# Designing a minibinder for a DUF433 protein

The target is a DUF433 domain-containing protein from Cyanophyceae.

Target sequence: MALAIALEPTPIEIDAHGIVRVAKTRVTLDTVVSAFLEGCTPEEIGEQYPTLELSDIYLVIGYYLRHREEVHSYLAERESQAMMIQQEAEQRFSPIGLRERLLNRRSKSV

Starting minibinder: MRPYTKRQEQMLLRLAASYIFWKDGLDGLTKEEVIDFAEKVANNFFPDRFETPEEAIKAAIRLAREQGLIN

Predicted complex (target, then binder):
Amino acid sequence: MALAIALEPTPIEIDAHGIVRVAKTRVTLDTVVSAFLEGCTPEEIGEQYPTLELSDIYLVIGYYLRHREEVHSYLAERESQAMMIQQEAEQRFSPIGLRERLLNRRSKSV
Amino acid sequence: MRPYTKRQEQMLLRLAASYIFWKDGLDGLTKEEVIDFAEKVANNFFPDRFETPEEAIKAAIRLAREQGLIN
């Protein structure tokens, strides 16, 4: 009997907020790819994120290896968005004196 | 309990401040702005941790208490 070769779609989907998640779990593409790039094996990733099947982790890493530019562009956009949010927050809640403002609120009675 | 990174801690403390200052009527903050900020913090700095902006706010308040910044 010849092997019937099925389509194996990569188990990733974009959620309502534009975040790519793995296998309908809350674990993100960011998490799996970052762990892989830090030197984790798929088996080690599966130990850290037990909601993920090992096969799905391998599929996601395979997708990354075939689509490095696209995935890095996505990750760069995710970081750009995070940096924008961080900068807006720093402008509104300056790190200088924020802890002092909270502490002064605690101790002052009028 | 996984420790927060320094970046994550700083974002949670700002979220706690935004909630507290809104409650005090300070800085012209609205409830909508605090919830929107909580959602942005959760999605962009804690994508695997919080299902709702309310969970992020609760975690922010807990962190601020642990650091002795609020009662």
């Amino acid at each position: 009997m010849a092997l019937a070769i099925a389509l194996e779609p990569t188990p990733i989907e974009i959620d309502a907020h534009g975040i790519v998640r793995v296998a309908k779990t809350r674990v993100t593409l960011d998490t799996v790819v970052s762990a892989f790039l830090e030197g984790c094996t798929p088996e080690e990733i599966g130990e850290q994120y037990p909601t993920l099947e090992l096969s799905d982790i391998y599929l996601v890493i395979g997708y990354y290896l075939r689509h490095r530019e696209e995935v890095h562009s996505y990750l760069a956009e995710r970081e750009s968005q995070a940096m924008m949010i961080q900068q807006e927050a720093e402008q509104r809640f300056s790190p200088i004196g924020l802890r002092e403002r909270l502490l002064n609120r605690r101790s002052k009675s009028v | 309990m996984r420790p927060y990174t320094k970046r994550q801690e700083q974002m949670l403390l700002r979220l706690a401040a935004s909630y507290i200052f809104w409650k005090d009527g300070l800085d012209g903050l609205t409830k909508e702005e605090v919830i929107d900020f909580a959602e942005k913090v959760a999605n962009n700095f804690f994508p695997d941790r919080f299902e709702t902006p309310e969970e992020a706010i609760k975690a922010a308040i807990r962190l601020a208490r642990e650091q002795g910044l609020i009662n």

All structures and outcomes here are computed, so every statement about binding is a prediction rather than a measurement.

## Variant 1

How does L13S + L69I compare with the starting design?

The pair is computed to be neutral, so the starting design remains the current lead. Binder Leu69 rests against target Arg99, Leu102 and Leu103, whereas Ile69 only grazes Leu98. Binder position 13 is marginal with either residue. The contacts do not explain why the loss at position 69 is tolerated.

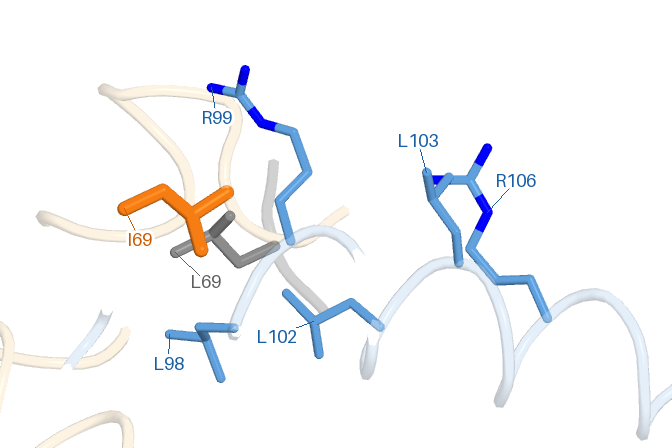
L69I near target Leu98, Arg99, Leu102 and Leu103, with the old side chain gray, the new one orange and target residues blue. The close-ups each come from a single predicted structure, whose polar contacts are dashed; the discussion ignores those that don't recur across predictions.

## Variant 2

What does L26E do in a binder loop?

It is computed to be neutral and is not kept. Binder Leu26 skims target Arg101, while Glu26 forms a salt bridge with it. Binder Asp27 already pairs with that arginine, which may make another acid redundant.

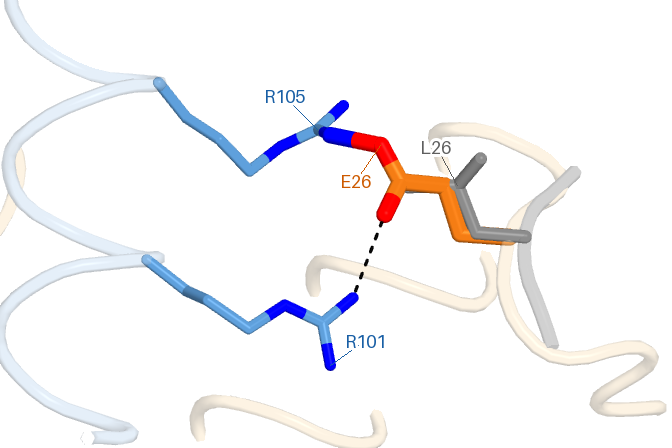
L26E beside target Arg101 and Arg105.

## Variant 3

How does K40W + P47A fare?

This variant is computed to be strongly unfavorable. In the current lead, binder Lys40 lies against target Ile85, and binder Pro47 meets target Thr28 while its backbone hydrogen-bonds to Arg21. The variant cannot be placed reliably on the target, so neither swap can be singled out.

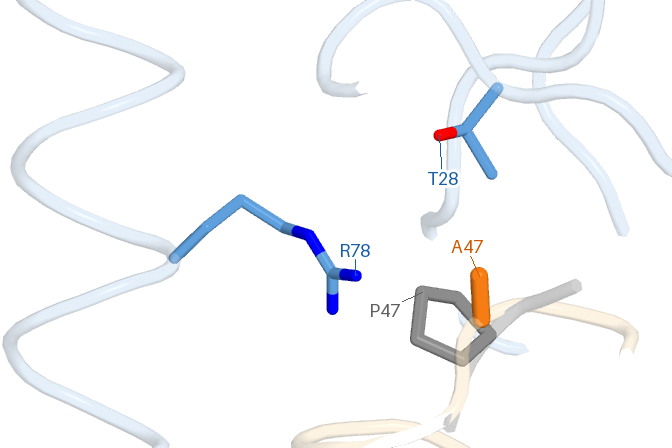
P47A, laid onto the earlier design's pose, near target Thr28 and Arg78.

## Variant 4

What happens when L29D puts an acid in a binder loop?

The computed effect is neutral, and the leucine stays. Binder Asp29 trades leucine's packing against target Arg92 and Phe93 for a salt bridge to Arg92. Binder Glu33 loses its own bridge to that arginine, so one acid appears simply to replace another.

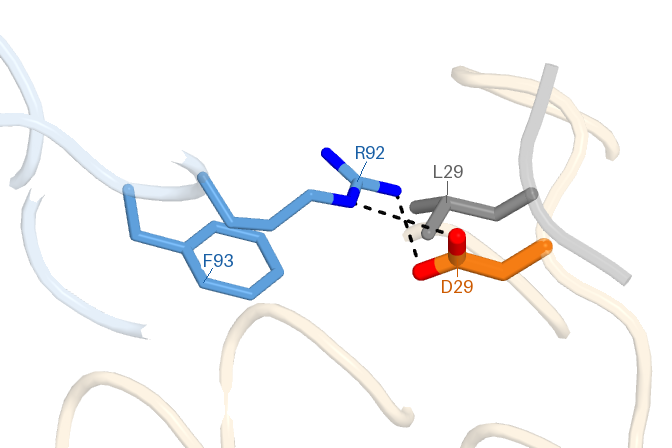
L29D beside target Arg92 and Phe93.

## Variant 5

Does shortening a loop acid with E51D matter?

The swap is computed to be neutral and is set aside. Binder Glu51 leans on target Arg26, and Asp51 forms a salt bridge with it. Either acid seems to suit this positive neighbor.

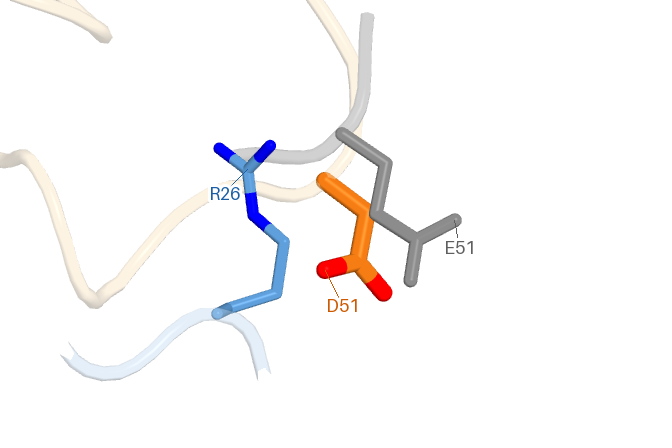
E51D beside target Arg26.

## Variant 6

What follows from R7K + E39H?

Together they are computed to be unfavorable. In the binder's first helix, Arg7 forms a salt bridge with target Glu79 and a hydrogen bond with Gln86; Lys7 merely rests against Gln86. In its second helix, His39 loses the hydrogen bond Glu39 makes to target His17. Either loss could contribute.

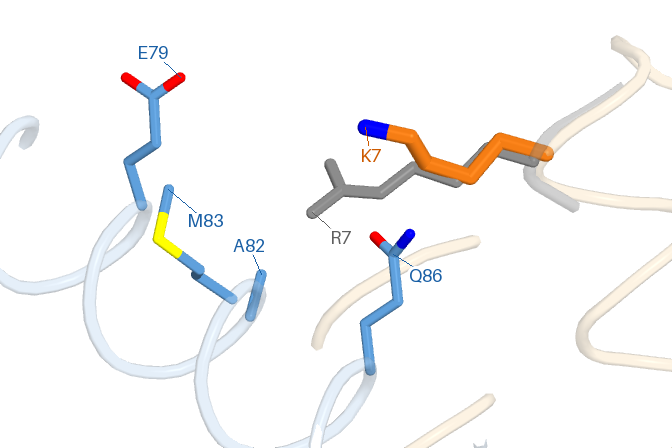
R7K near target Glu79, Ala82, Met83 and Gln86.

## Variant 7

How does P47K affect the interface?

It is computed to be neutral, leaving the current lead in place. Binder Lys47 gives up proline's backbone bond to target Arg21 and only brushes the area around Thr28, while binder Asp48 gains contact with target Arg26. Proline therefore appears dispensable here.

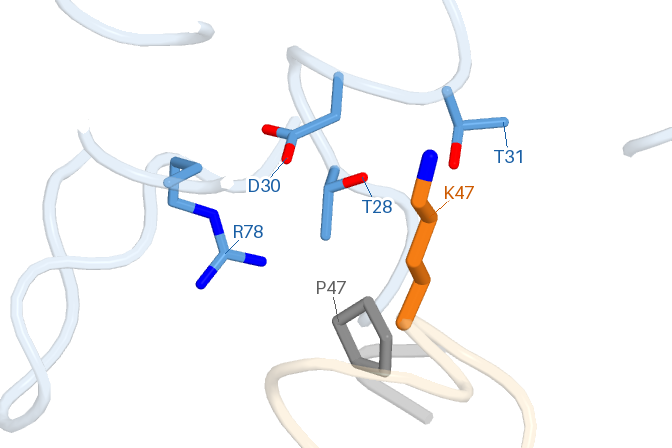
P47K near target Thr28, Asp30, Thr31 and Arg78.

## Variant 8

What is the effect of R7K + M11H in the binder's first helix?

The combination is computed to be unfavorable. Binder His11 hydrogen-bonds to target Gln86, where Met11 provides packing, but binder Lys7 holds no stable contact. Both variants with R7K lose the bridge to target Glu79, suggesting that arginine's reach and multiple hydrogen-bond donors matter, though neither isolates the swap.

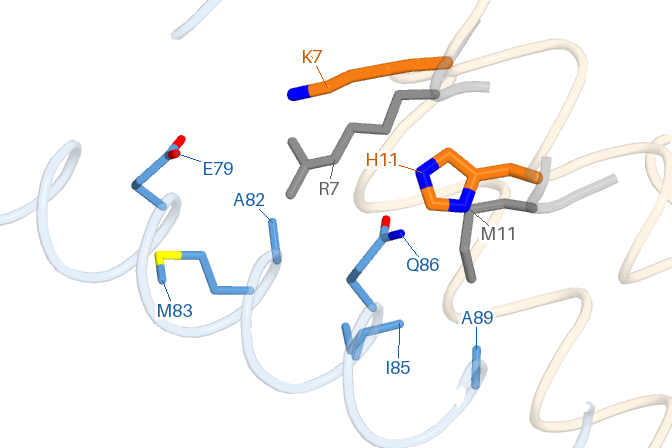
R7K + M11H near target Glu79, Ala82, Ile85 and Gln86.

## Variant 9

Where does R14Y + F37L leave the design?

It is computed to be favorable and becomes the current lead. Binder Tyr14 keeps arginine's contacts with target Ala89, Glu90 and Phe93, adds Pro95 and Leu98, and hydrogen-bonds to Glu90 instead of the Phe93 backbone. Binder Leu37 gives up phenylalanine's contact with target Ala89, and binder Lys40 gains a salt bridge to target Glu88. A ring covering this largely nonpolar patch plausibly helps, but the swaps share the credit.

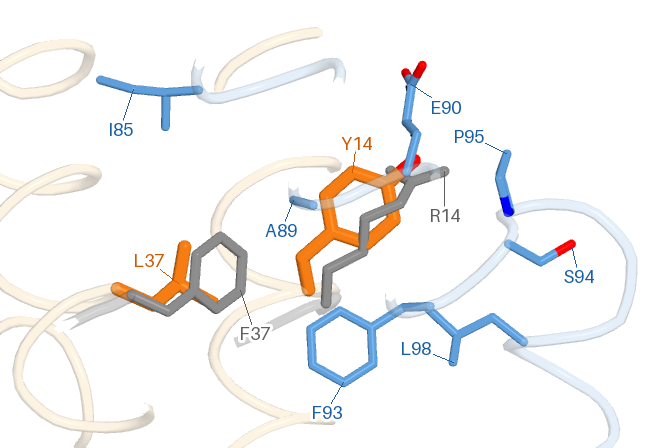
R14Y + F37L near target Ala89, Glu90, Phe93, Pro95 and Leu98.

## Variant 10

What comes of G28A + N44Q?

The computed outcome is unfavorable. Binder position 28 hardly meets target Arg92 with either residue. Binder Gln44 retains asparagine's packing against target Ala82 and Ile85 and adds a hydrogen bond to Arg78. However, binder Lys40 loses its bridge to target Glu88, and binder Asn71 its packing against target Arg106, which may outweigh the new bond.

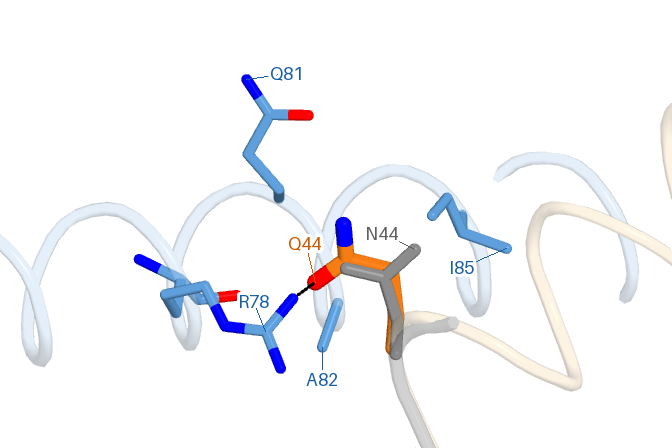
N44Q near target Arg78, Gln81, Ala82 and Ile85.

## Variant 11

How does M11F + N71Q compare with the current lead?

It is computed to be strongly unfavorable. Binder Phe11 extends methionine's contact with target Gln86 to Ile85. At the binder's C-terminus, Gln71 still meets target Arg106 but lacks asparagine's hydrogen bond. These modest changes do not explain so large a drop.

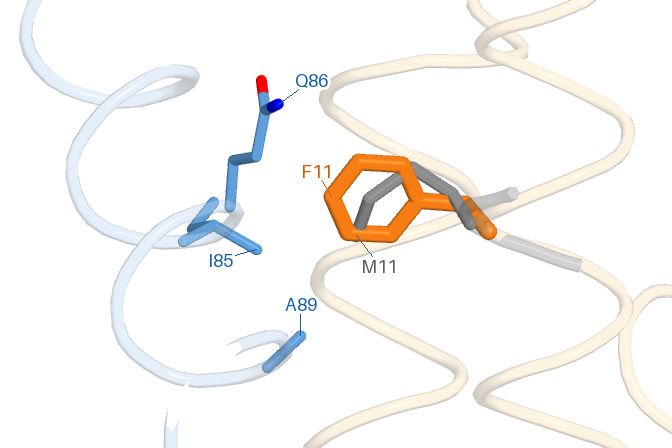
M11F near target Ile85, Gln86 and Ala89.

## Variant 12

What does Y14W + K40A bring?

This pair is computed to be unfavorable. Binder Trp14 reaches target Gln86 but loses tyrosine's contact with Leu98 and its hydrogen bond to Glu90. Binder Ala40 still touches target Ile85 but, being uncharged, cannot pair with Glu88. Either swap may be responsible.

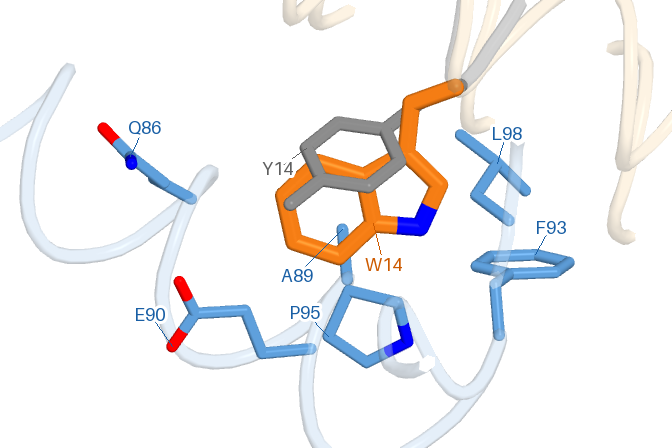
Y14W near target Ala89, Glu90, Phe93, Pro95 and Leu98.

## Variant 13

What does E51D do in the current lead, which carries R14Y + F37L?

Again it is computed to be neutral, and glutamate is retained. This time binder Asp51 only skims target Arg26, and binder Lys40 loses its bridge to target Glu88. That bridge alone seems not to decide the outcome.

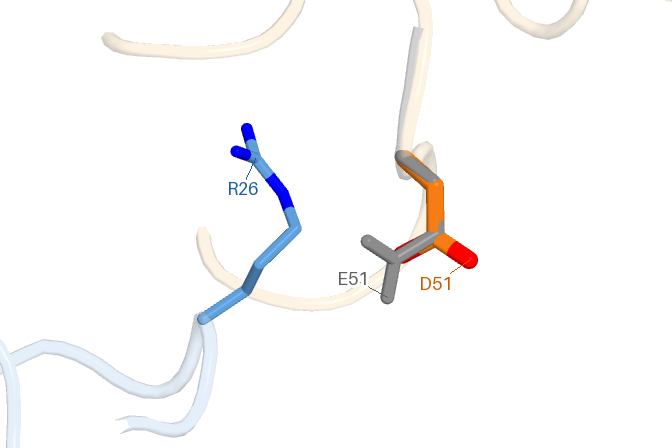
E51D next to target Arg26.

## Variant 14

Does lengthening a loop acid with D48E matter?

The swap is computed to be favorable and joins the current lead. Binder Asp48 only grazes target Arg26, Val27 and Tyr49. Glu48 settles against Val27 and Thr28, hydrogen-bonding to Thr31 and to both the backbone and side chain of Thr28. With the charge unchanged, the extra methylene probably helps by bringing the carboxylate within reach of these donors.

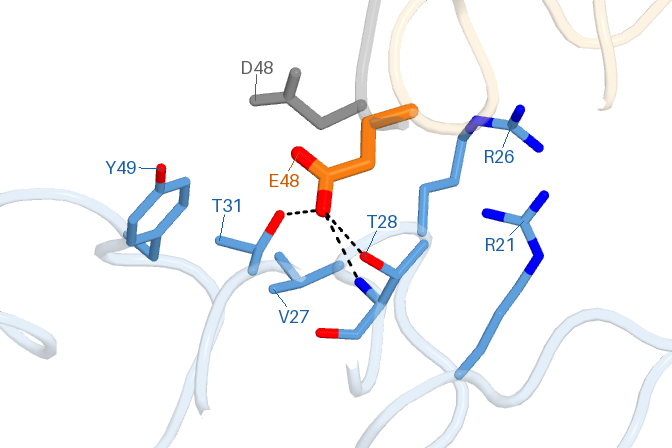
D48E near target Arg26, Val27, Thr28, Thr31 and Tyr49.

## Variant 15

What results from the charge reversals E33R + E51R?

They are computed to be strongly unfavorable. In the current lead, binder Glu33 and Glu51 form salt bridges with target Arg92 and Arg26, respectively. The variant finds no dependable binding position. Repulsion between like charges is a likely cause, at one site or both.

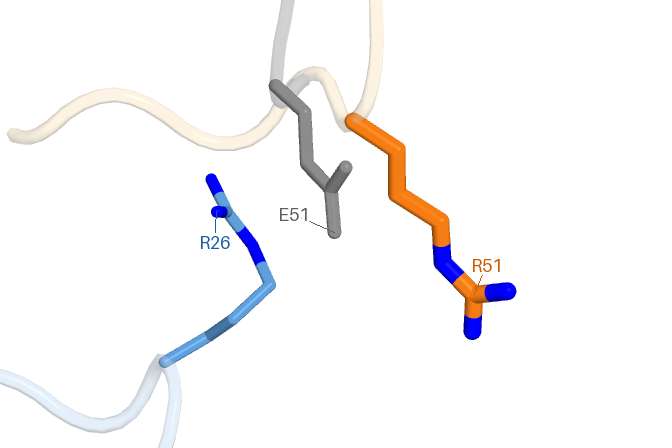
E51R, laid onto the earlier design's pose, beside target Arg26.

## Variant 16

How do the glutamines of F50Q + L69Q fare?

The variant is computed to be unfavorable. Binder Gln50 touches target Arg26 but loses the backbone hydrogen bond of Phe50. Binder Gln69 scarcely reaches leucine's partners, target Arg99, Leu102 and Leu103. Isoleucine loses that packing without penalty in variant 1, so glutamine's polarity or the swap at position 50 may matter more.

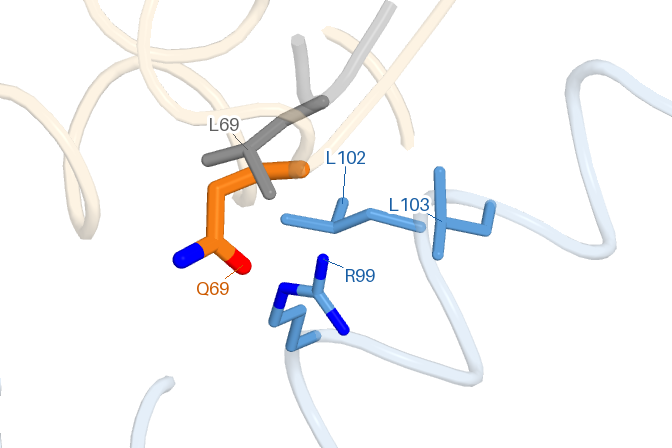
L69Q near target Arg99, Leu102 and Leu103.

## Variant 17

What does S18Y + D24V change along the binder's first helix?

The net effect is computed to be neutral, so neither swap is kept. Binder Tyr18 adds target Arg92 to serine's contact with Phe93. Binder Val24 still meets target Arg105 but forfeits aspartate's salt bridge, and binder Phe21 loses contact with target Leu98 and Leu102. Gains and losses may cancel.

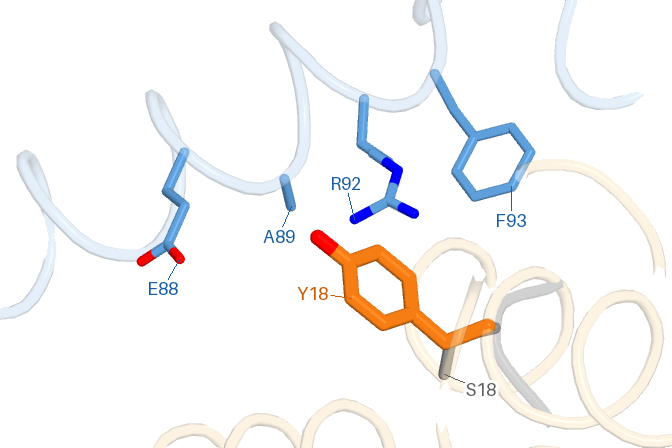
S18Y near target Glu88, Ala89, Arg92 and Phe93.

## What this target wants

The best design is variant 14, carrying R14Y + F37L + D48E. It is computed to be far more favorable than the start, with a confidently predicted interface.

Final minibinder: MRPYTKRQEQMLLYLAASYIFWKDGLDGLTKEEVIDLAEKVANNFFPERFETPEEAIKAAIRLAREQGLIN

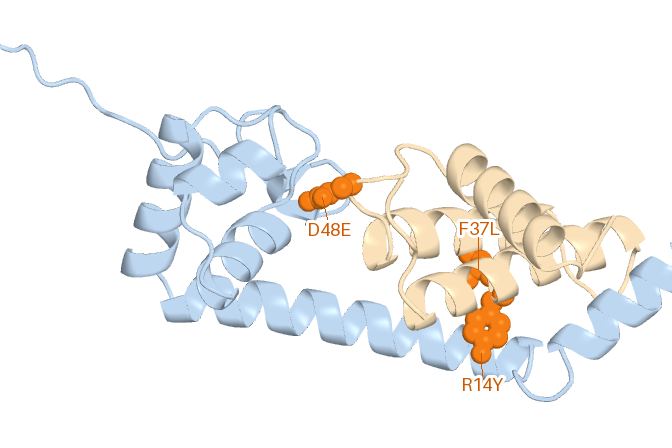
The final complex, with the target pale blue, the binder pale orange and side chains that differ from the start as orange spheres.

The predictions favor nonpolar coverage of target Phe93, Pro95, Leu98 and Leu102, supplied by binder Tyr14, Ala17, Ile20, Phe21 and Leu69. Tyrosine at binder position 14 is favored together with Leu37. The clearest single preference is glutamate at binder position 48, long enough to hydrogen-bond with target Thr28 and Thr31.

The modelled interface also pairs charges: binder Arg7 and Lys40 meet target Glu79 and Glu88, while binder Asp24, Asp27, Glu33 and Glu51 meet target Arg105, Arg101, Arg92 and Arg26. Extra acids at binder positions 26 and 29 bring no predicted gain, and position 51 accepts either acid.

Above all, the predictions argue against E33R + E51R, which faces arginine with arginine, and against K40W + P47A and M11F + N71Q. They also disfavor the pairs that shorten Arg7, replace Tyr14 and Lys40, or introduce glutamine at binder positions 44, 50 and 69. Each warning applies to a pair of swaps, since the individual costs remain unknown.